Researcher: The target is the bacterial Killer protein: MIKSLKHKGLEEFFNSGSTRGIQAAHANKLRMQLAALDTATVIEDMNIPGYRLHPLKGDRKGLWSITVNGNWRVTFEFTDGNVYIVNYEDYH

The starting nanobody, numbered sequentially along its chain, is: QLQLVESGGGLVQAGGSMRLSCAASRNIDTFAVGWHRQAPGKQRELVAKIKDDRTGVADSVKGRFTISRDNTKNTVYLQMNSLKVEDTAVYYCAAFNPERQEEYWGQGTQVTVSS

Co-folded model of the target and the binder:
């Protein structure tokens, strides 16, 4: 289950459905991705076509990344069926 | 198309137990199934999940709630023990297949815990 979010706008969207702090065009994709994260029991449950699930390296070791759209990513830690420090990032 | 029907809700005293059932209209083995609840004036929250016999529960219900399934009946259960007044909510069964972008919800069942 999702236990913590880092991004405040994504947290507001997760808790209330408000798109105020995210790109509105991403709302449907983010809703599905958050539902997938919330229900995943093992990391392989996130290996969904188009998500491009991969582990991060170096300074970000211990995090996973999935693609929202274009340069935008959701990153998270996954431990024992729980999801932590969920972030929503633009990779430029 | 998939239909989900919840049953087993009602009135129960605090400290009591109750079992909810979620009957699916067809096989749900490829779905992650969750129980969500929504108390008046609050956001809907996931309280329990099951996928491939792996389970999880929210911290607020850990040690009190258990999710299970019977694939021969296409049914998912929520066993609720040591019920508290704050467990009062409408409980929804939901099934997700994010690979197919499928999401189905039941109509909900009311659980009321009286002191």
């Amino acid at each position: 289950m999702i236990k913590s979010l880092k991004h405040k706008g994504l947290e507001e969207f997760f808790n209330s459905g408000s798109t105020r702090g995210i790109q509105a065009a991403h709302a449907n994709k983010l809703r599905m991705q958050l539902a997938a994260l919330d229900t995943a029991t093992v990391i392989e449950d996130m290996n969904i076509p188009g998500y491009r699930l991969h582990p991060l390296k170096g300074d970000r070791k211990g995090l996973w990344s999935i693609t929202v759209n274009g340069n935008w990513r959701v990153t998270f830690e996954f431990t024992d069926g729980n999801v932590y420090i969920v972030n929503y990032e633009d990779y430029h | 198309q998939l239909q989900l029907v919840e049953s087993g809700g009602g009135l129960v005293q605090a400290g009591g137990s109750m079992r909810l059932s979620c009957a699916a209209s067809r096989n749900i083995d490829t779905f992650a199934v969750g129980w969500h609840r929504q108390a008046p004036g609050k956001q809907r929250e996931l309280v329990a999940k099951i996928k491939d016999d792996r389970t999880g529960v929210a911290d607020s219900v850990k040690g009190r709630f258990t999710i299970s399934r019977d694939n021969t009946k296409n049914t998912v259960y929520l066993q609720m023990n040591s019920l508290k007044v704050e467990d009062t909510a409408v409980y929804y069964c939901a099934a997700f297949n994010p690979e197919r972008q499928e999401e189905y919800w039941g109509q909900g069942t009311q659980v009321t815990v009286s002191s």

Modeller: Every structure and binding outcome here is computed, and none is measured.

Researcher: In the first trial, do the binder substitutions K49F and K51D in CDR2 increase binding, decrease it or leave it unchanged?

Modeller: Predicted binding decreases sharply. Binder K49 hydrogen-bonds to the backbone of target D38, A40 and G81, which a phenylalanine side chain cannot do. The binder docks differently, with F49 against target M32 and I48, and D51 near the similarly charged target D45.

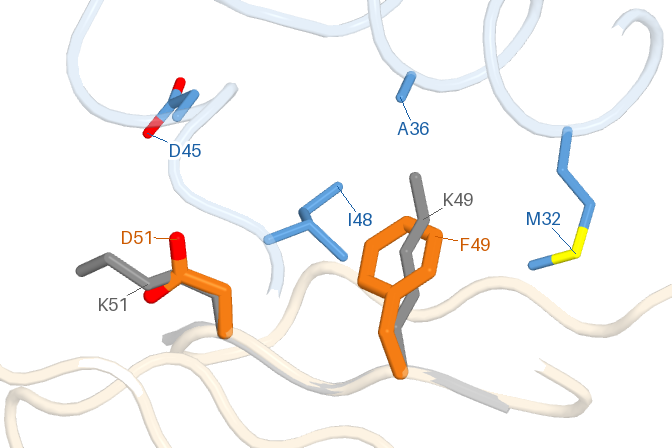
K49F and K51D near target M32, D45 and I48, with the old binder overlaid on the new pose, old side chains gray, new ones orange and target residues blue. Throughout, dashed lines are the polar contacts of just the one model drawn; only those that persist from model to model count as bonds in the text.

Researcher: Any binding benefit from K49D, A58G and P98Y?

Modeller: None; they are a major predicted liability. Binder P98 rests against target A36 and I48, but the variant has no reliable placement. Aspartate at binder 49 may repel the backbone oxygens that lysine bonds to, though its effect isn't isolated.

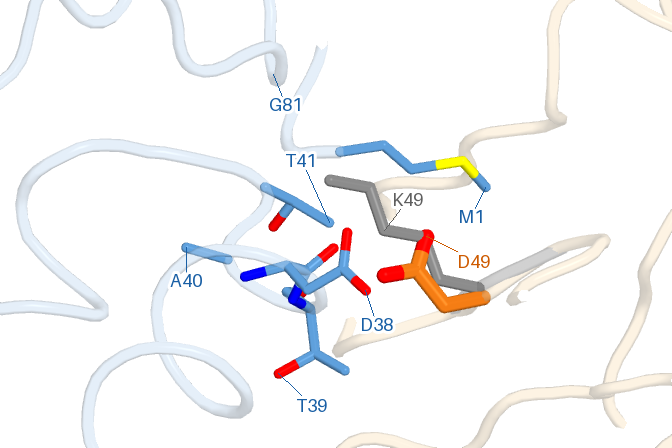
K49D overlaid on the earlier pose, near target D38, A40 and G81.

Researcher: Do K51T, V57W and P98V bring stronger binding than the running best?

Modeller: No, modelled binding weakens greatly. They replace the binder's lysine beside target D45 and proline beside target I48, and add bulk near target M1. No dependable complex emerges to show which matters.

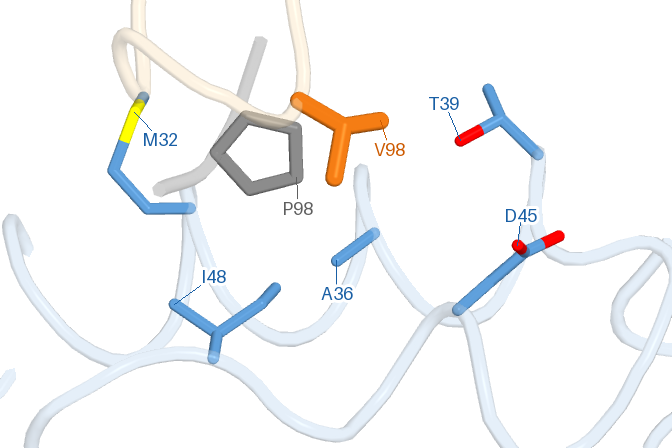
P98V with target A36 and I48.

Researcher: Are R54Y, G56R and F96N likely to make the binder stickier?

Modeller: No, it is predicted to be far less sticky. Binder R54 lies against target T41 and V42, and binder F96 against target A35. Losing positive charge at 54 or a hydrophobic ring at 96 could hurt, but the new docking is uncertain.

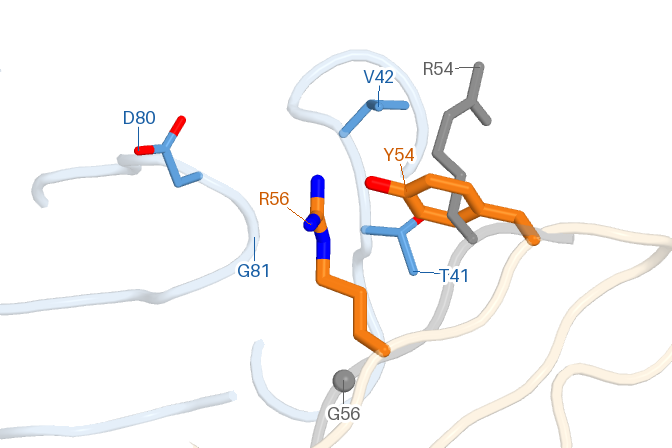
R54Y and G56R with target T41, V42 and G81.

Researcher: Would G56E and P98T leave it binding any differently?

Modeller: Yes, much more weakly in the prediction. The binder sits differently, and neither new residue keeps a stable contact. Before, its G56 grazes target M1 and its P98 meets target A36 and I48.

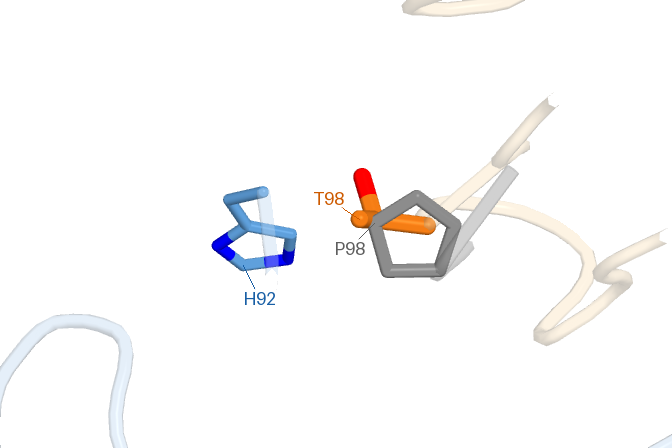
P98T with target H92, the old binder overlaid on the new pose.

Researcher: How would you classify the effect of G56T, A58R and E103A?

Modeller: As a large decrease in predicted binding. Alanine cannot keep binder E103's salt bridge to target R31, and larger residues at 56 and 58 might crowd the target's N-terminus. Without a trustworthy pose, that remains conjecture.

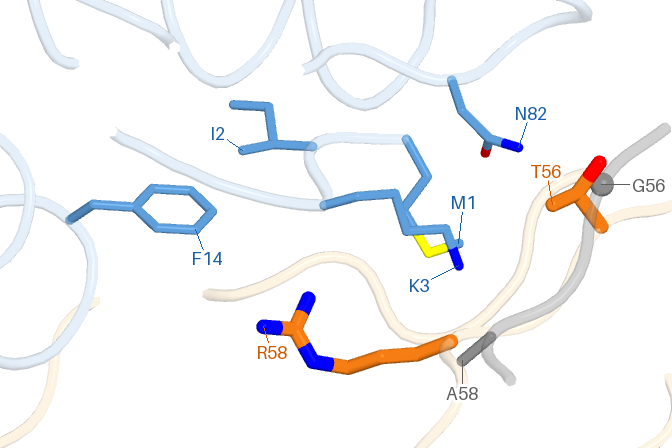
A58R and G56T with target M1 and K3.

Researcher: Any benefit from A32P in CDR1, with N97D and E103L in CDR3?

Modeller: Yes, a predicted benefit, and all three enter the running best. Binder 103 trades its salt bridge for packing against target M32 and A35, a nonpolar helical patch that plausibly suits leucine. Binder Q101 gains contact with target I48 and a hydrogen bond to target P49's backbone, while binder F96 and P98 lose their packing. Binder P32 only brushes target T39, and 97 has no lasting contact either way.

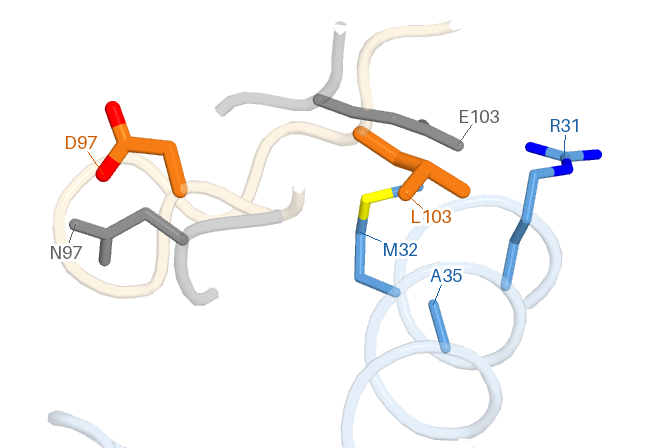
E103L and N97D with target R31, M32 and A35.

Researcher: Do P32L, K49P and G56S strengthen binding over that design?

Modeller: Yes, stronger binding is predicted, and this becomes the running best. Binder L32 reaches target A36, T39 and D45. Binder P49 keeps contact with target M1 and T39 but loses lysine's hydrogen bonds, while S56 still just grazes target M1. Leucine's added packing may outweigh that loss.

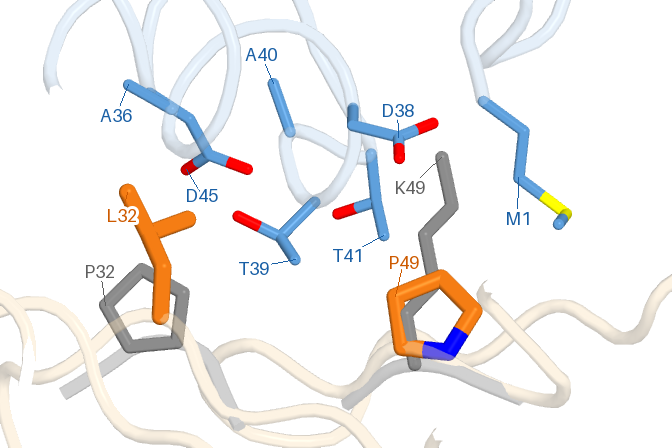
K49P and P32L with target M1, A36, T39 and D45.

Researcher: Are L32W, Q101W and L103M likely to make it stickier?

Modeller: No, it is expected to be far less sticky. Binder L32, Q101 and L103 already touch target T39, I48 and M32, respectively. Two tryptophans may not fit, though no clear placement confirms this.

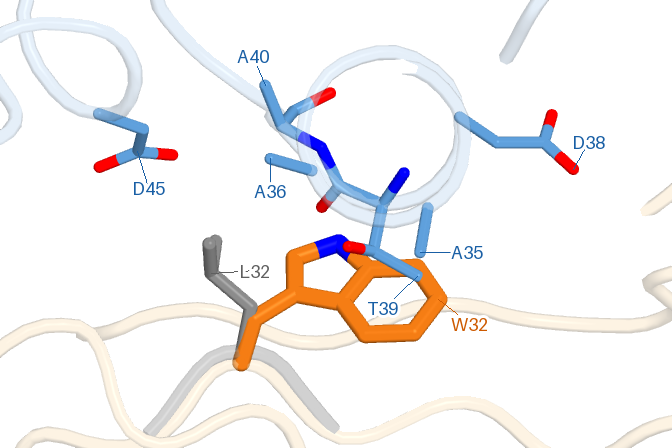
L32W overlaid on the earlier pose, near target A36, T39 and D45.

Researcher: Would T30D, L32A and V57Y make it bind differently?

Modeller: No, predicted binding is essentially the same, so the running best stays. Binder A32 keeps only target T39, binder Y57 skims target M1 and K3, and position 30 still makes no regular contact. Gains elsewhere, such as binder F96 against target A35, may offset the lost packing.

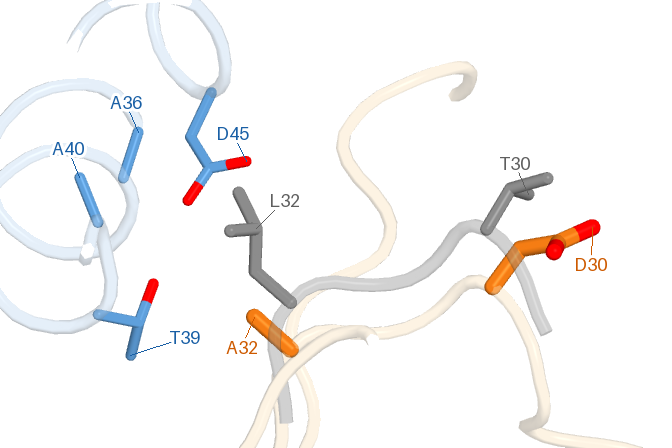
L32A and T30D with target A36, T39 and D45.

Researcher: Is binding increased, decreased or unchanged by P49Q, S56A and A58V?

Modeller: Greatly decreased, as modelled. Binder P49 sits against target M1 and T39, while binder 56 and 58 hardly reach the target. The variant cannot be placed confidently, so contacts don't explain the drop.

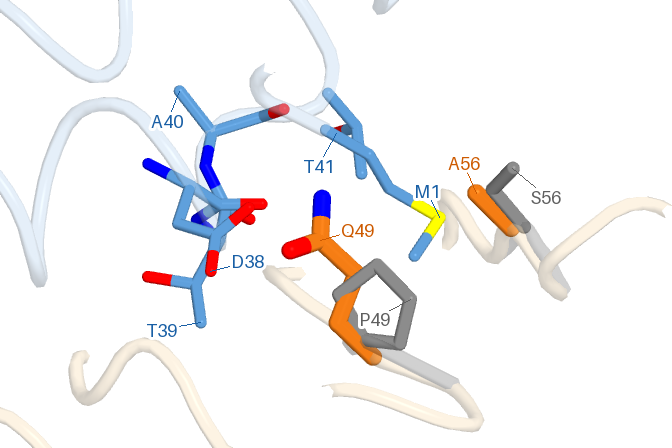
P49Q and S56A overlaid on the earlier pose, near target M1 and T39.

Researcher: Any binding benefit from P49K and S56G?

Modeller: Yes, a predicted benefit, and both carry forward. Binder K49 again hydrogen-bonds to the backbone of target D38, A40 and G81, whose carbonyl oxygens should suit its charged amine. Binder 56 remains marginal, so lysine is the likelier cause. This design differs from the seventh trial's only by P32L, which also isolates leucine's advantage over proline.

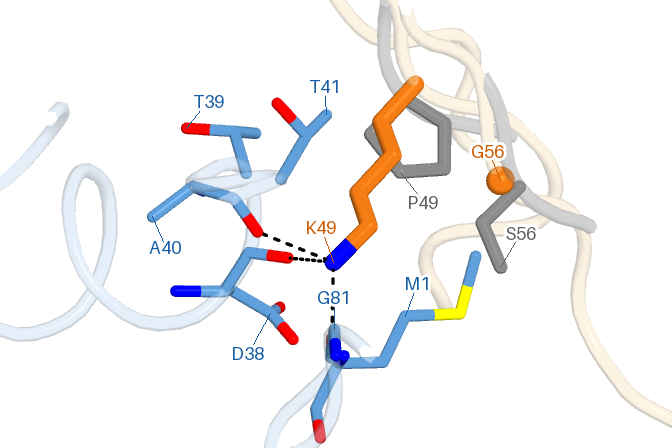
P49K and S56G with target M1, D38, A40 and G81.

Researcher: Do T30D, L32P and V57Y bring stronger binding?

Modeller: No, computed binding weakens greatly. Binder L32 packs against target T39 and A40, whereas proline scarcely reaches T39. Binder D30 and Y57 make little or no contact. Both appear in the neutral tenth trial, which points toward proline, although the backgrounds differ.

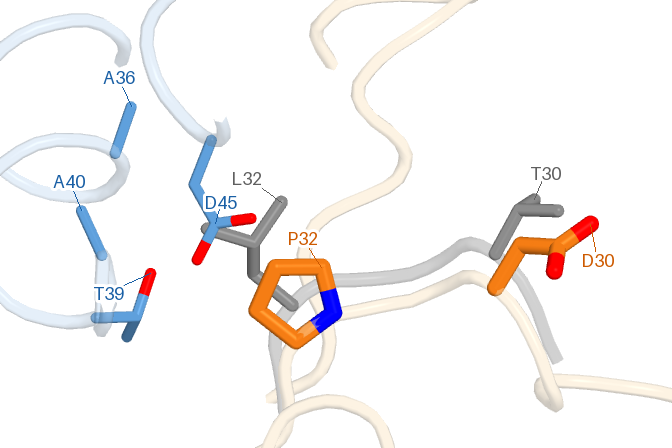
L32P and T30D with target T39 and A40.

Researcher: Should L32I, K51A and R54E make the binder stickier?

Modeller: No, far less sticky by prediction. Binder K51 touches target D45, and binder R54 now forms a salt bridge with it and a hydrogen bond to target T41. Removing one positive charge and reversing the other probably suits that aspartate poorly, but the new arrangement is unresolved.

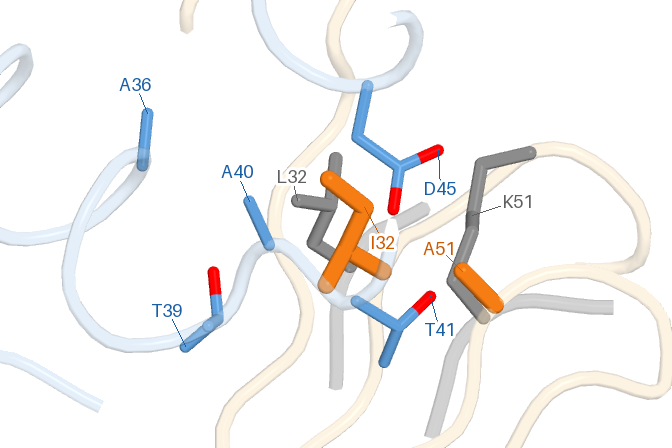
L32I and K51A with target T39, A40 and D45.

Researcher: Would K49Y, K51R and A58V change how it binds?

Modeller: Yes, it is predicted to bind much more weakly. The binder shifts: Y49 hydrogen-bonds to target D38, R51 bonds to target D45's backbone, and V58 loses touch with target M1. The new bonds apparently cannot replace lysine's backbone network and binder L32's lost packing.

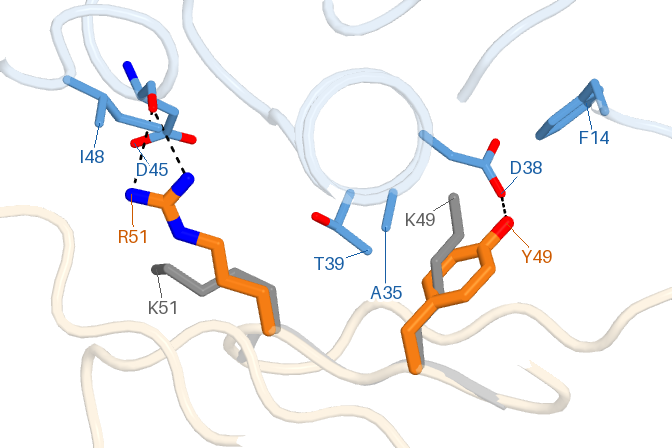
K49Y and K51R with target D38, T39 and D45, the old binder overlaid on the new pose.

Researcher: How do you classify the effect of L32V, V57F and Q101Y?

Modeller: As a steep decrease in expected binding. Binder Q101 lies against target I48 and Y51 and hydrogen-bonds to target P49's backbone, a fit that tyrosine may not reproduce. Valine at binder 32 may also reach target T39 and A40 less well, while binder V57 only grazes target M1. The variant's position is too doubtful to tell.

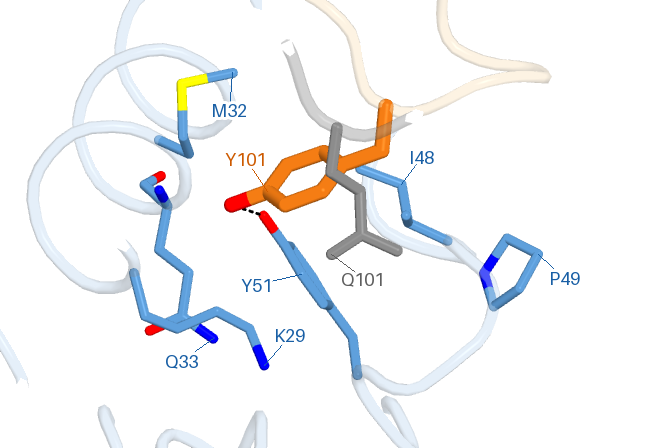
Q101Y with target I48, P49 and Y51.

Researcher: Any binding benefit from K49Y, R54L and F96Y?

Modeller: None; together they are a severe predicted liability. Binder K49 and R54 lose the charged groups that bond around the target's A40 and T41 loop, and binder 96 gains a hydroxyl where it meets nonpolar target M32 and A36. Any could contribute; the docking is too uncertain to say.

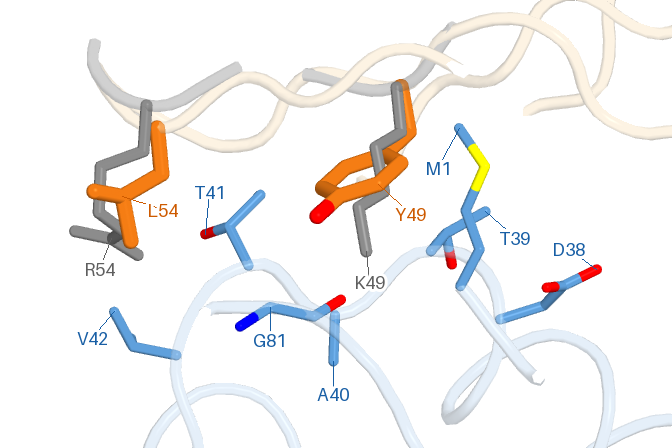
K49Y and R54L overlaid on the earlier pose, near target A40, T41, V42 and G81.

Researcher: Do K49Q and R54Q give stronger binding than the running best?

Modeller: No, modelled binding is far weaker, and no convincing complex forms. Glutamine can donate hydrogen bonds but is shorter and uncharged. That suggests polarity alone cannot replace both binder K49's backbone bonds and binder R54's salt bridge to target D45.

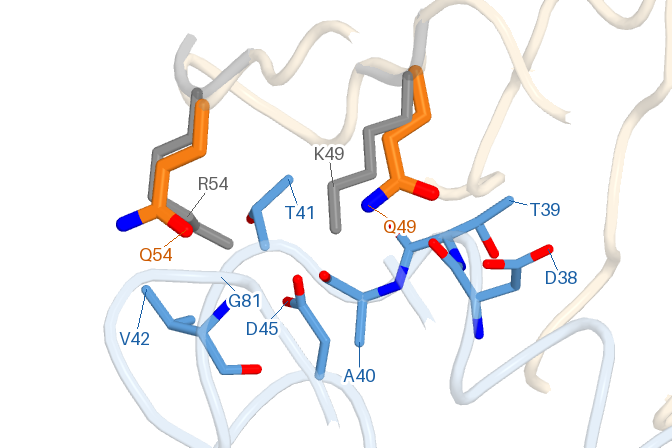
K49Q and R54Q overlaid on the earlier pose, near target D38, A40, D45 and G81.

Researcher: Are L32T, F96L and Q101M likely to make it stickier?

Modeller: No, it is predicted to be much less sticky. Methionine lacks the amide with which binder Q101 can bond to target P49. Smaller side chains at binder 32 and 96 may also loosen packing against target T39 and M32, respectively, though the variant has no settled pose.

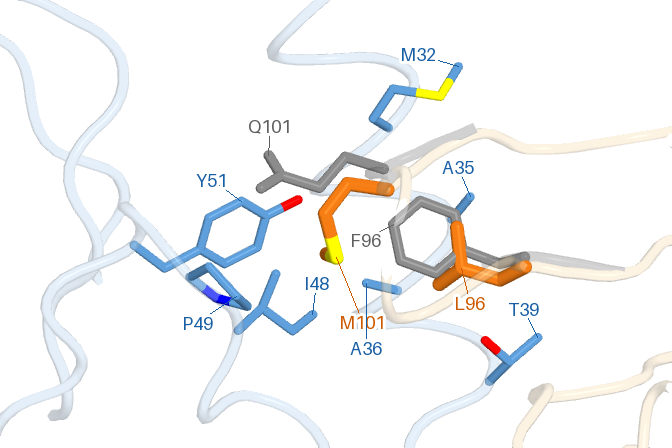
Q101M and F96L overlaid on the earlier pose, near target M32, A36, I48 and P49.

Researcher: Which design is best overall?

Modeller: The twelfth trial's. It differs from the start by A32L, N97D and E103L, is predicted to bind far better, and has a confidently modelled interface. Its sequence is: QLQLVESGGGLVQAGGSMRLSCAASRNIDTFLVGWHRQAPGKQRELVAKIKDDRTGVADSVKGRFTISRDNTKNTVYLQMNSLKVEDTAVYYCAAFDPERQELYWGQGTQVTVSS

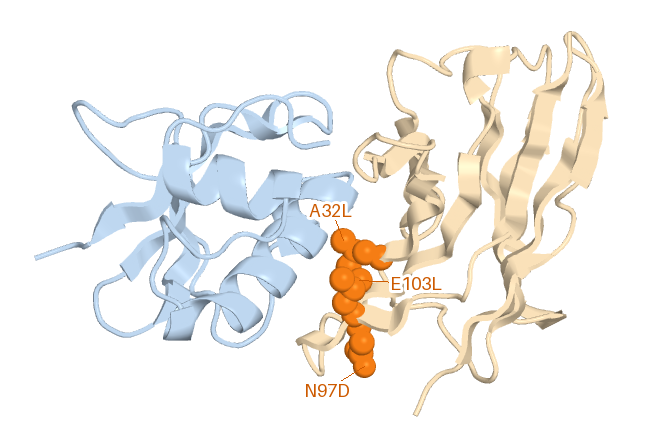
The whole final complex, with the target pale blue, the binder pale orange and the side chains changed by A32L, N97D and E103L as orange spheres.

Researcher: What does this target want from a binder?

Modeller: The predictions favor lysine at binder 49, bonding to the backbone of target D38, A40 and G81, with positively charged binder K51 and R54 beside target D45. They also favor nonpolar packing: binder L32 against target T39 and A40, binder F96 and L103 on the helix around target M32, and binder P98 against target I48. Binder Q101 adds a hydrogen bond to target P49, while binder Q43, L46 and D59 give support from the framework.

They disfavor acidic residues facing target D45, aromatic, acidic or glutamine replacements at binder 49, aromatic rings at binder 101 and proline in place of binder L32. Binder 56 and 58, near the target's N-terminus, seem best kept small. Because the substitutions come in groups, most of these single-position preferences remain inferences.